The target was a DUF4176 domain-containing protein.

Target sequence: MLPIGSIVFLQEGSQKLMIISRSVVVEEQGRNVLFDYSASLYPLGINPERTYYFNKENIDKVIFEGYKDEEEERFQELYEQWLEDEGSRYPKGKVVGKDK

Starting nanobody, numbered sequentially along the chain: QVQLQESGGGLVQAGGSLRLSCTTSGFTSSIYILSWFRQAPGEEREFVGAIFVGSGATYYADSVKGRFTISRDNAKNTFYLQMNSLKTEDTAVYYCAARTFELLSPIVIVEKTYWGQGTQVTVSS

All structures and effects on binding described here were computed, not measured.

The first step, R99H in the nanobody's CDR3, scored below the starting design. The arginine had hydrogen-bonded to target T51 and the backbone of target P48, whereas the histidine could not be placed reliably. Its shorter side chain probably lacked the reach for this polar patch.

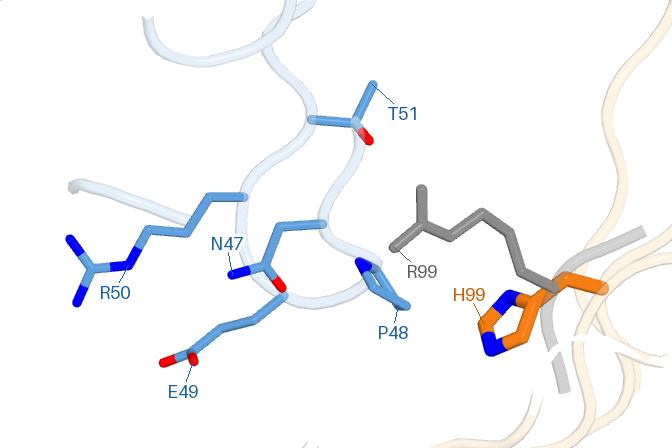
R99H near target N47, P48, E49, R50 and T51, with the old side chain in gray, the new one in orange and target residues in blue. The close-ups each come from a single predicted structure, whose polar contacts are dashed; the text follows the consensus of the predictions, so the two can differ.

L104I, also in CDR3, left predicted binding about the same and was not kept. Both isomers rested against target Y90, which seemed indifferent to where the side chain branched.

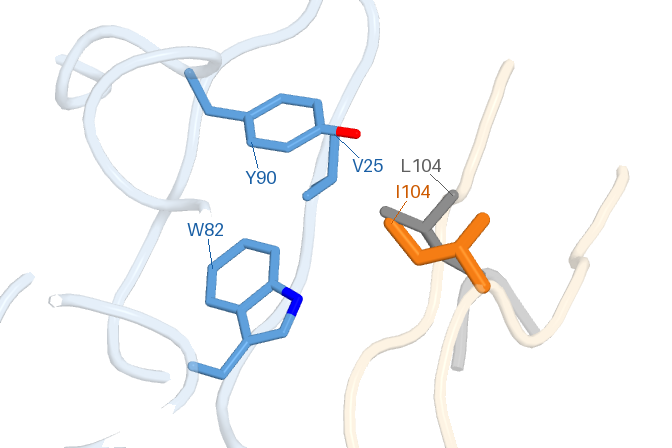
L104I with target V25, W82 and Y90.

E111T in CDR3 scored level with the start, which remained the current lead. The glutamate had touched target V24 and hydrogen-bonded to target Y53. Threonine met target V26 instead, kept the backbone pairing with V25 and extended it to E27. Elsewhere, binder K112 gained a salt bridge to target E27, while binder R99 lost its bond to the target backbone. Gains and losses may have cancelled.

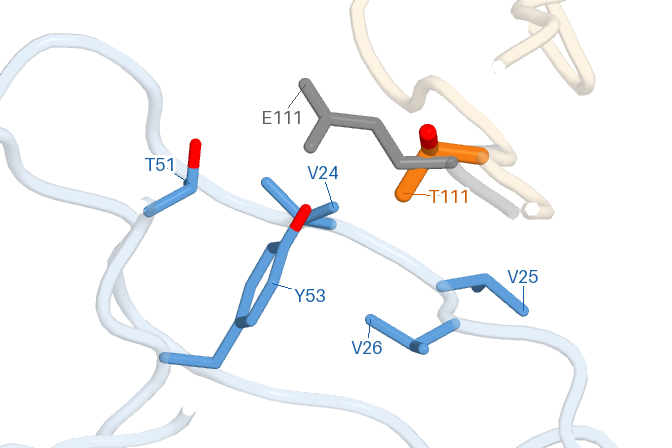
E111T beside target V24, V25, V26 and Y53.

V110Y in CDR3 was predicted to strengthen binding greatly and became the current lead. Valine had reached only target V25. Tyrosine kept that contact, lay against target E27 and N32, and hydrogen-bonded to N32. A broad ring with a polar tip appeared well suited to these strands, where a hydrophobic residue sits beside polar ones.

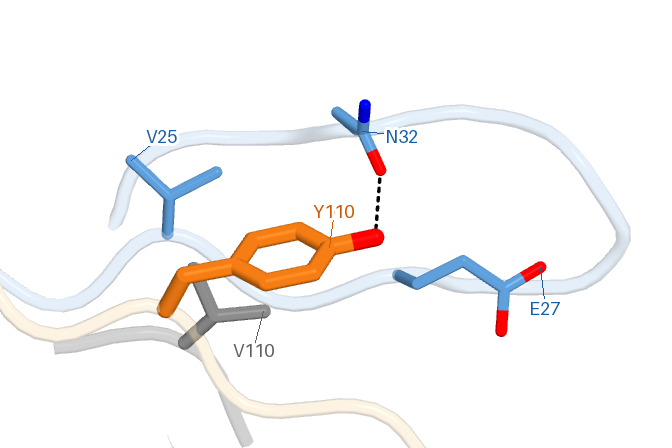
V110Y with target V25, E27 and N32.

Next door, I109Y scored below the current lead. The backbone hydrogen bonds to target S23 and V25 survived, and the ring added a contact with target V24, so the contacts did not explain the drop.

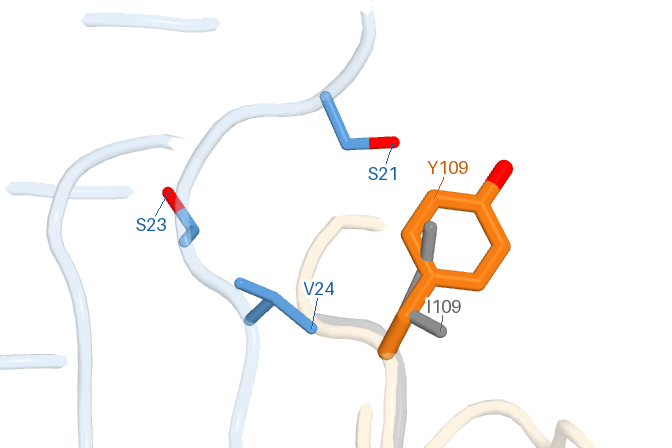
I109Y near target S21, S23 and V24.

For V108G in CDR3, the prediction was much weaker binding. Valine had nestled against target S23 and the helix residue W82, while glycine had no well-defined position. Removing the side chain probably cost hydrophobic contact and loosened the loop just before its pairing with the target strand.

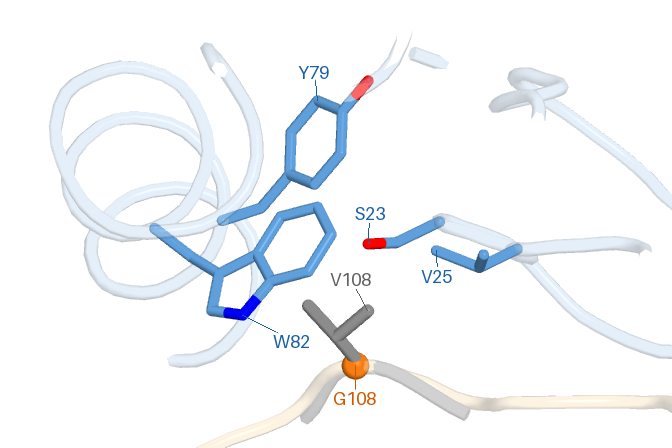
V108G with target S23, V25, Y79 and W82.

In CDR2, Y59M scored below the current lead. Both residues touched P48 in a target loop. Aromatic rings stack well on proline, so a flexible methionine may have made a poorer version of the same contact.

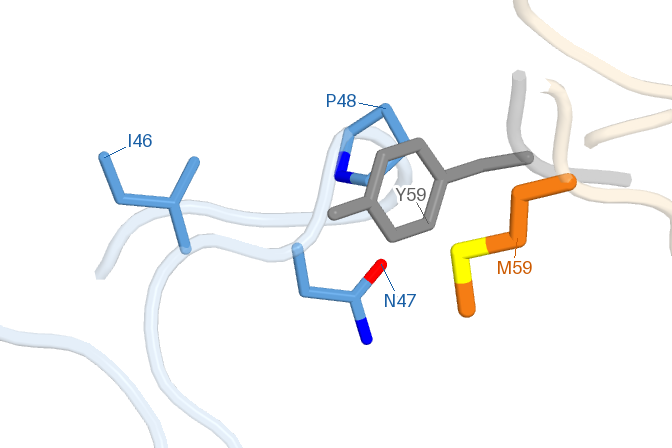
Y59M beside target I46, N47 and P48.

Back in CDR3, Y110I was predicted to weaken binding sharply. Tyrosine had spanned target V25, E27 and N32, but the model found no dependable placement for isoleucine. That side chain is shorter and cannot hydrogen-bond to N32, either of which could have mattered.

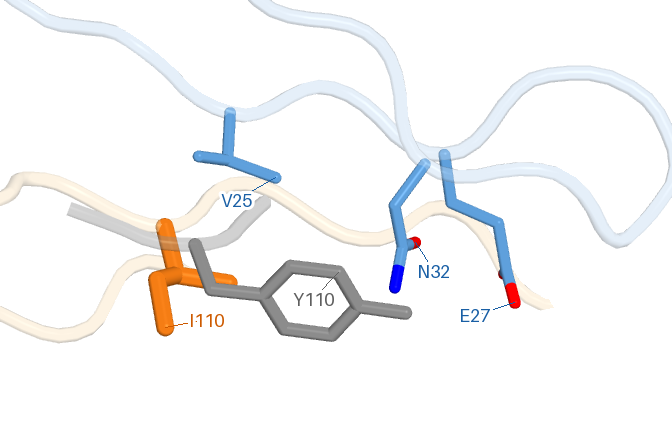
Y110I with target V25, E27 and N32.

Y110S scored far below the current lead as well. Serine only grazed target V25 and lost E27 and N32. A hydroxyl seemed of little use without the ring to carry it outward and cover the strand.

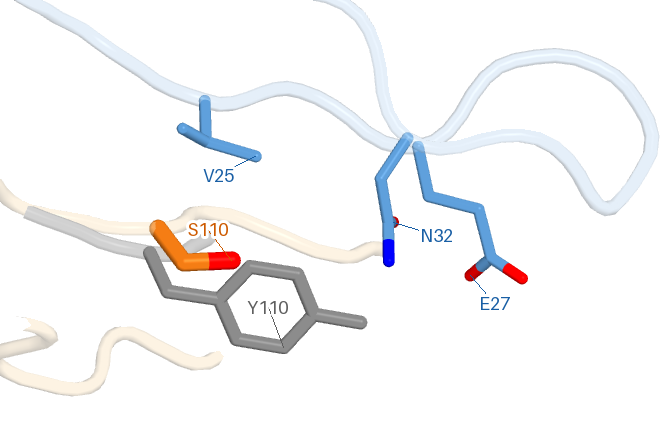
Y110S near target V25, E27 and N32.

F52Y in CDR2 scored above the current lead and was carried forward with Y110. Either ring lay against target I46 and P48, so the contacts gave no clear reason for the gain. The hydroxyl may have suited a partly exposed edge of the interface, though no new hydrogen bond appeared.

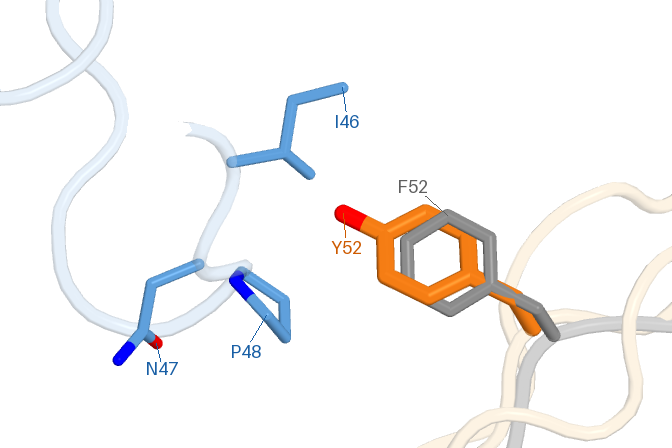
F52Y beside target I46, N47 and P48.

Y110L in CDR3 was predicted to weaken binding. Leucine held on to target V25 but gave up E27 and N32, including the hydrogen bond. Binder L104 picked up a contact with target Y90, which apparently did not make up the difference.

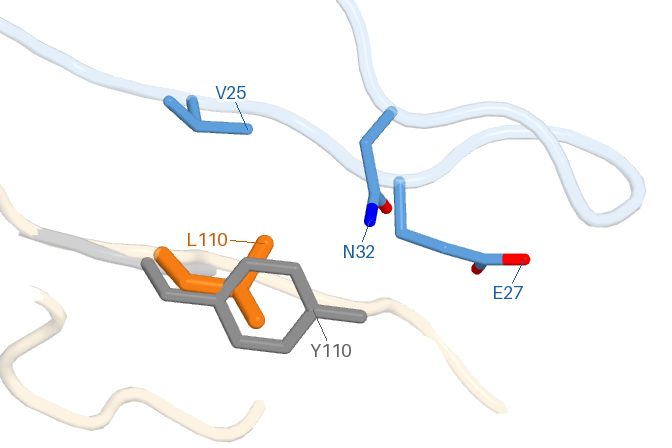
Y110L with target V25, E27 and N32.

With F101R in CDR3, predicted binding strengthened, and this variant became the current lead. Phenylalanine had made no consistent contact with the target, and arginine merely brushed target S21. Binder I109 gained contact with target V24, while binder Y110 stopped resting against target N32 but kept its hydrogen bond. These shifts hardly accounted for the gain; perhaps a charged residue was more comfortable than a hydrophobic ring with no partner on the target.

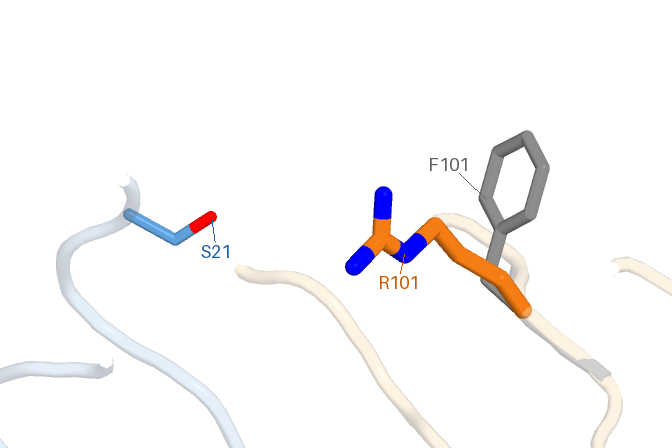
F101R near target S21.

L104F in CDR3 scored below the current lead. By now the leucine lay against target V25, and phenylalanine found no lasting contact to replace that. Binder Y110 switched its hydrogen bond from target N32 to E27, and binder K112 formed a salt bridge with E27. Since isoleucine had been tolerated, the ring may have been too bulky here.

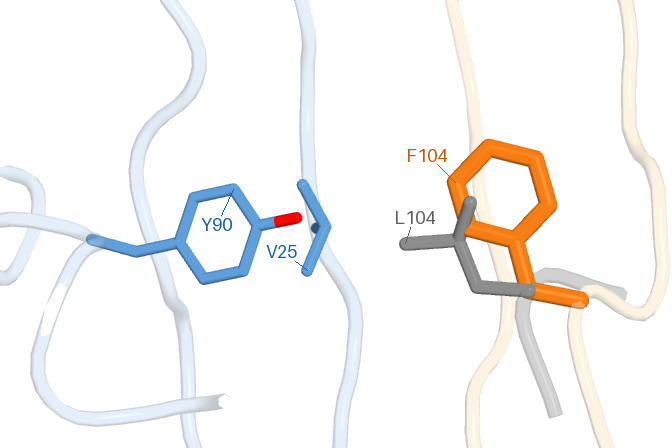
L104F with target V25 and Y90.

The CDR3 mutation I107Y was predicted to weaken binding. Isoleucine had fitted against F75, L78 and Y79 on a target helix. Tyrosine kept F75, L78 and the backbone hydrogen bond to target S23 but lost Y79, while binder Y110 settled back against target N32. The helix face seemed to prefer a compact aliphatic group.

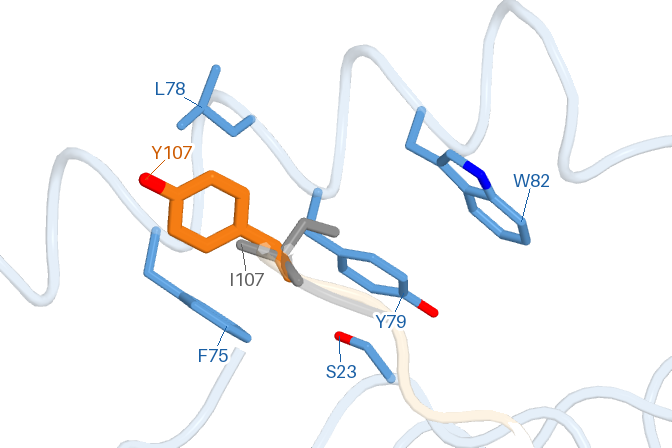
I107Y among target S23, F75, L78, Y79 and W82.

Y110V, which restored the starting residue, scored far below the current lead. Valine again reached only target V25, losing E27 and the bond to N32. Binder L104 shifted from target V25 to Y90, binder I109 lost target V24, and binder K112 gained a salt bridge to target E27. The tyrosine's predicted advantage thus persisted with Y52 and R101 in the nanobody.

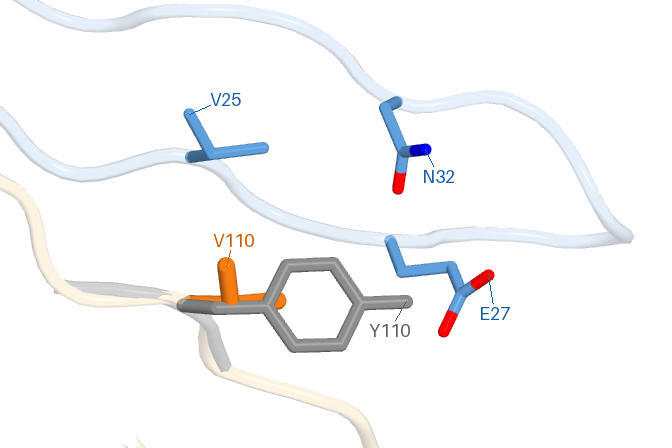
Y110V beside target V25, E27 and N32.

In CDR1, I33N scored below the current lead. Isoleucine had sat against target P48, which asparagine scarcely reached, and binder R99 lost the hydrogen bond it now made to target Y53. A polar amide was probably a poor partner for the nonpolar proline ring.

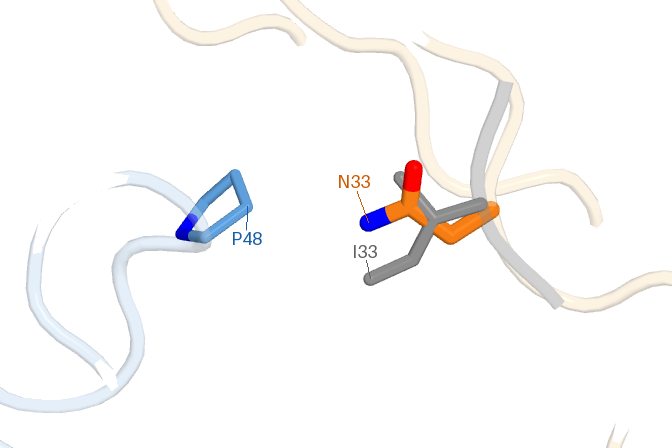
I33N with target P48.

V108Y in CDR3 brought a large predicted weakening of binding. Tyrosine kept target S23 and W82 and added V25. Binder R101 gained a hydrogen bond to target S21, and binder I107 and Y110 gained contact with target W82 and N32, respectively. However, binder L104 lost target V25 and binder I109 lost target V24. The ring may have displaced its neighbors, and together with the glycine result this suggested a site sized for valine.

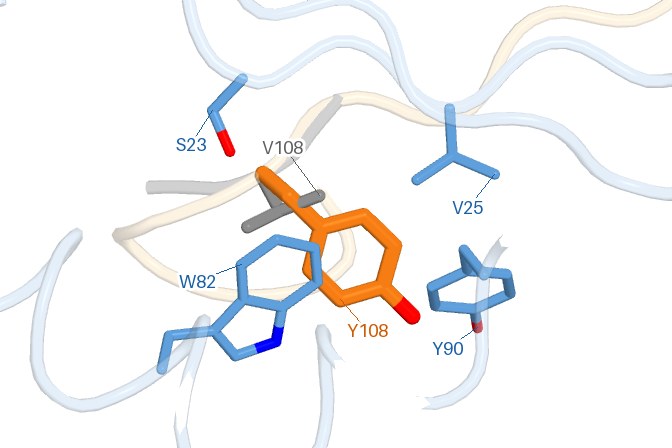
V108Y among target S23, V25, W82 and Y90.

I107F in CDR3 scored below the current lead. Phenylalanine retained the backbone bond to target S23 and the contacts with target F75, L78 and Y79, and also reached W82. The contacts alone did not explain this, but the results for both aromatics suggested that shape mattered more here than added surface.

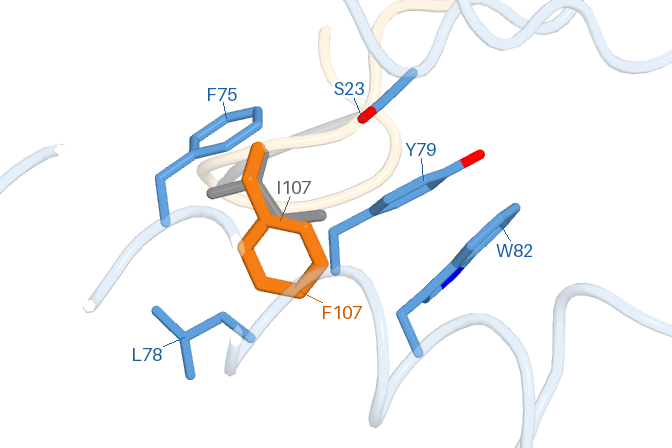
I107F with target S23, F75, L78, Y79 and W82.

R99K in CDR3 made no appreciable difference to predicted binding, and arginine was retained. Lysine took over the hydrogen bond to target Y53. Unlike histidine, it shares arginine's long, flexible, positively charged character, which may be what this position required.

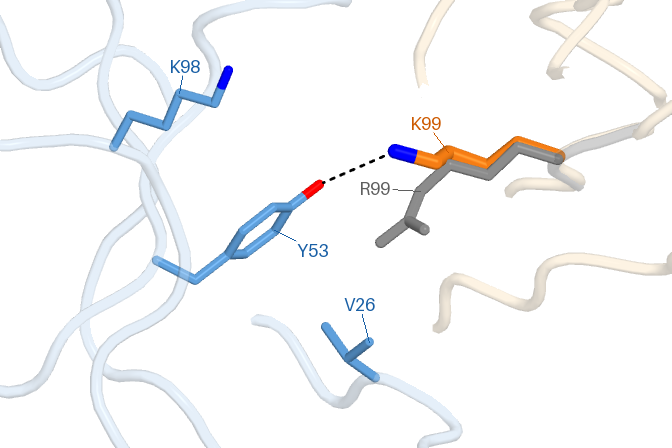
R99K near target V26, Y53 and K98.

The best design overall combined F52Y, F101R and V110Y. It scored far above the start, and its interface was predicted with confidence.

Final sequence: QVQLQESGGGLVQAGGSLRLSCTTSGFTSSIYILSWFRQAPGEEREFVGAIYVGSGATYYADSVKGRFTISRDNAKNTFYLQMNSLKTEDTAVYYCAARTRELLSPIVIYEKTYWGQGTQVTVSS

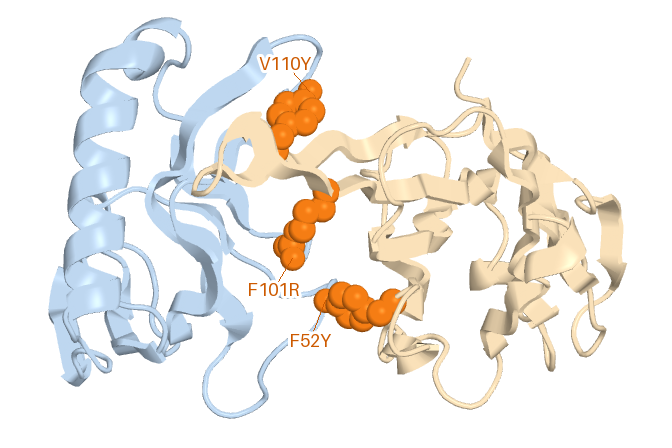
The final complex, with the target in pale blue, the nanobody in pale orange and the side chains that differ from the start as orange spheres.

Above all, the predictions favored a CDR3 that paired with the target's S23 to E27 segment through the backbone of binder residues 109 and 111. Along that stretch they preferred isoleucine to tyrosine at 109 and accepted glutamate or threonine at 111. At 110 they strongly favored tyrosine, which covered target V25 and E27 and hydrogen-bonded to N32. Facing the target helix from F75 to W82, they favored compact, branched hydrophobic residues, binder I107 and V108.

Around target P48, the preferred nanobody offered a hydrophobic I33 and tyrosines at 52 and 59. It also had a long basic residue at 99, an aliphatic one at 104, and arginine rather than phenylalanine at the peripheral position 101. The changes to avoid, by these predictions, were smaller side chains at 110, glycine at 108, asparagine at 33, methionine at 59, histidine at 99, and aromatic rings at 104, 107, 108 or 109, even where a ring touched more of the target.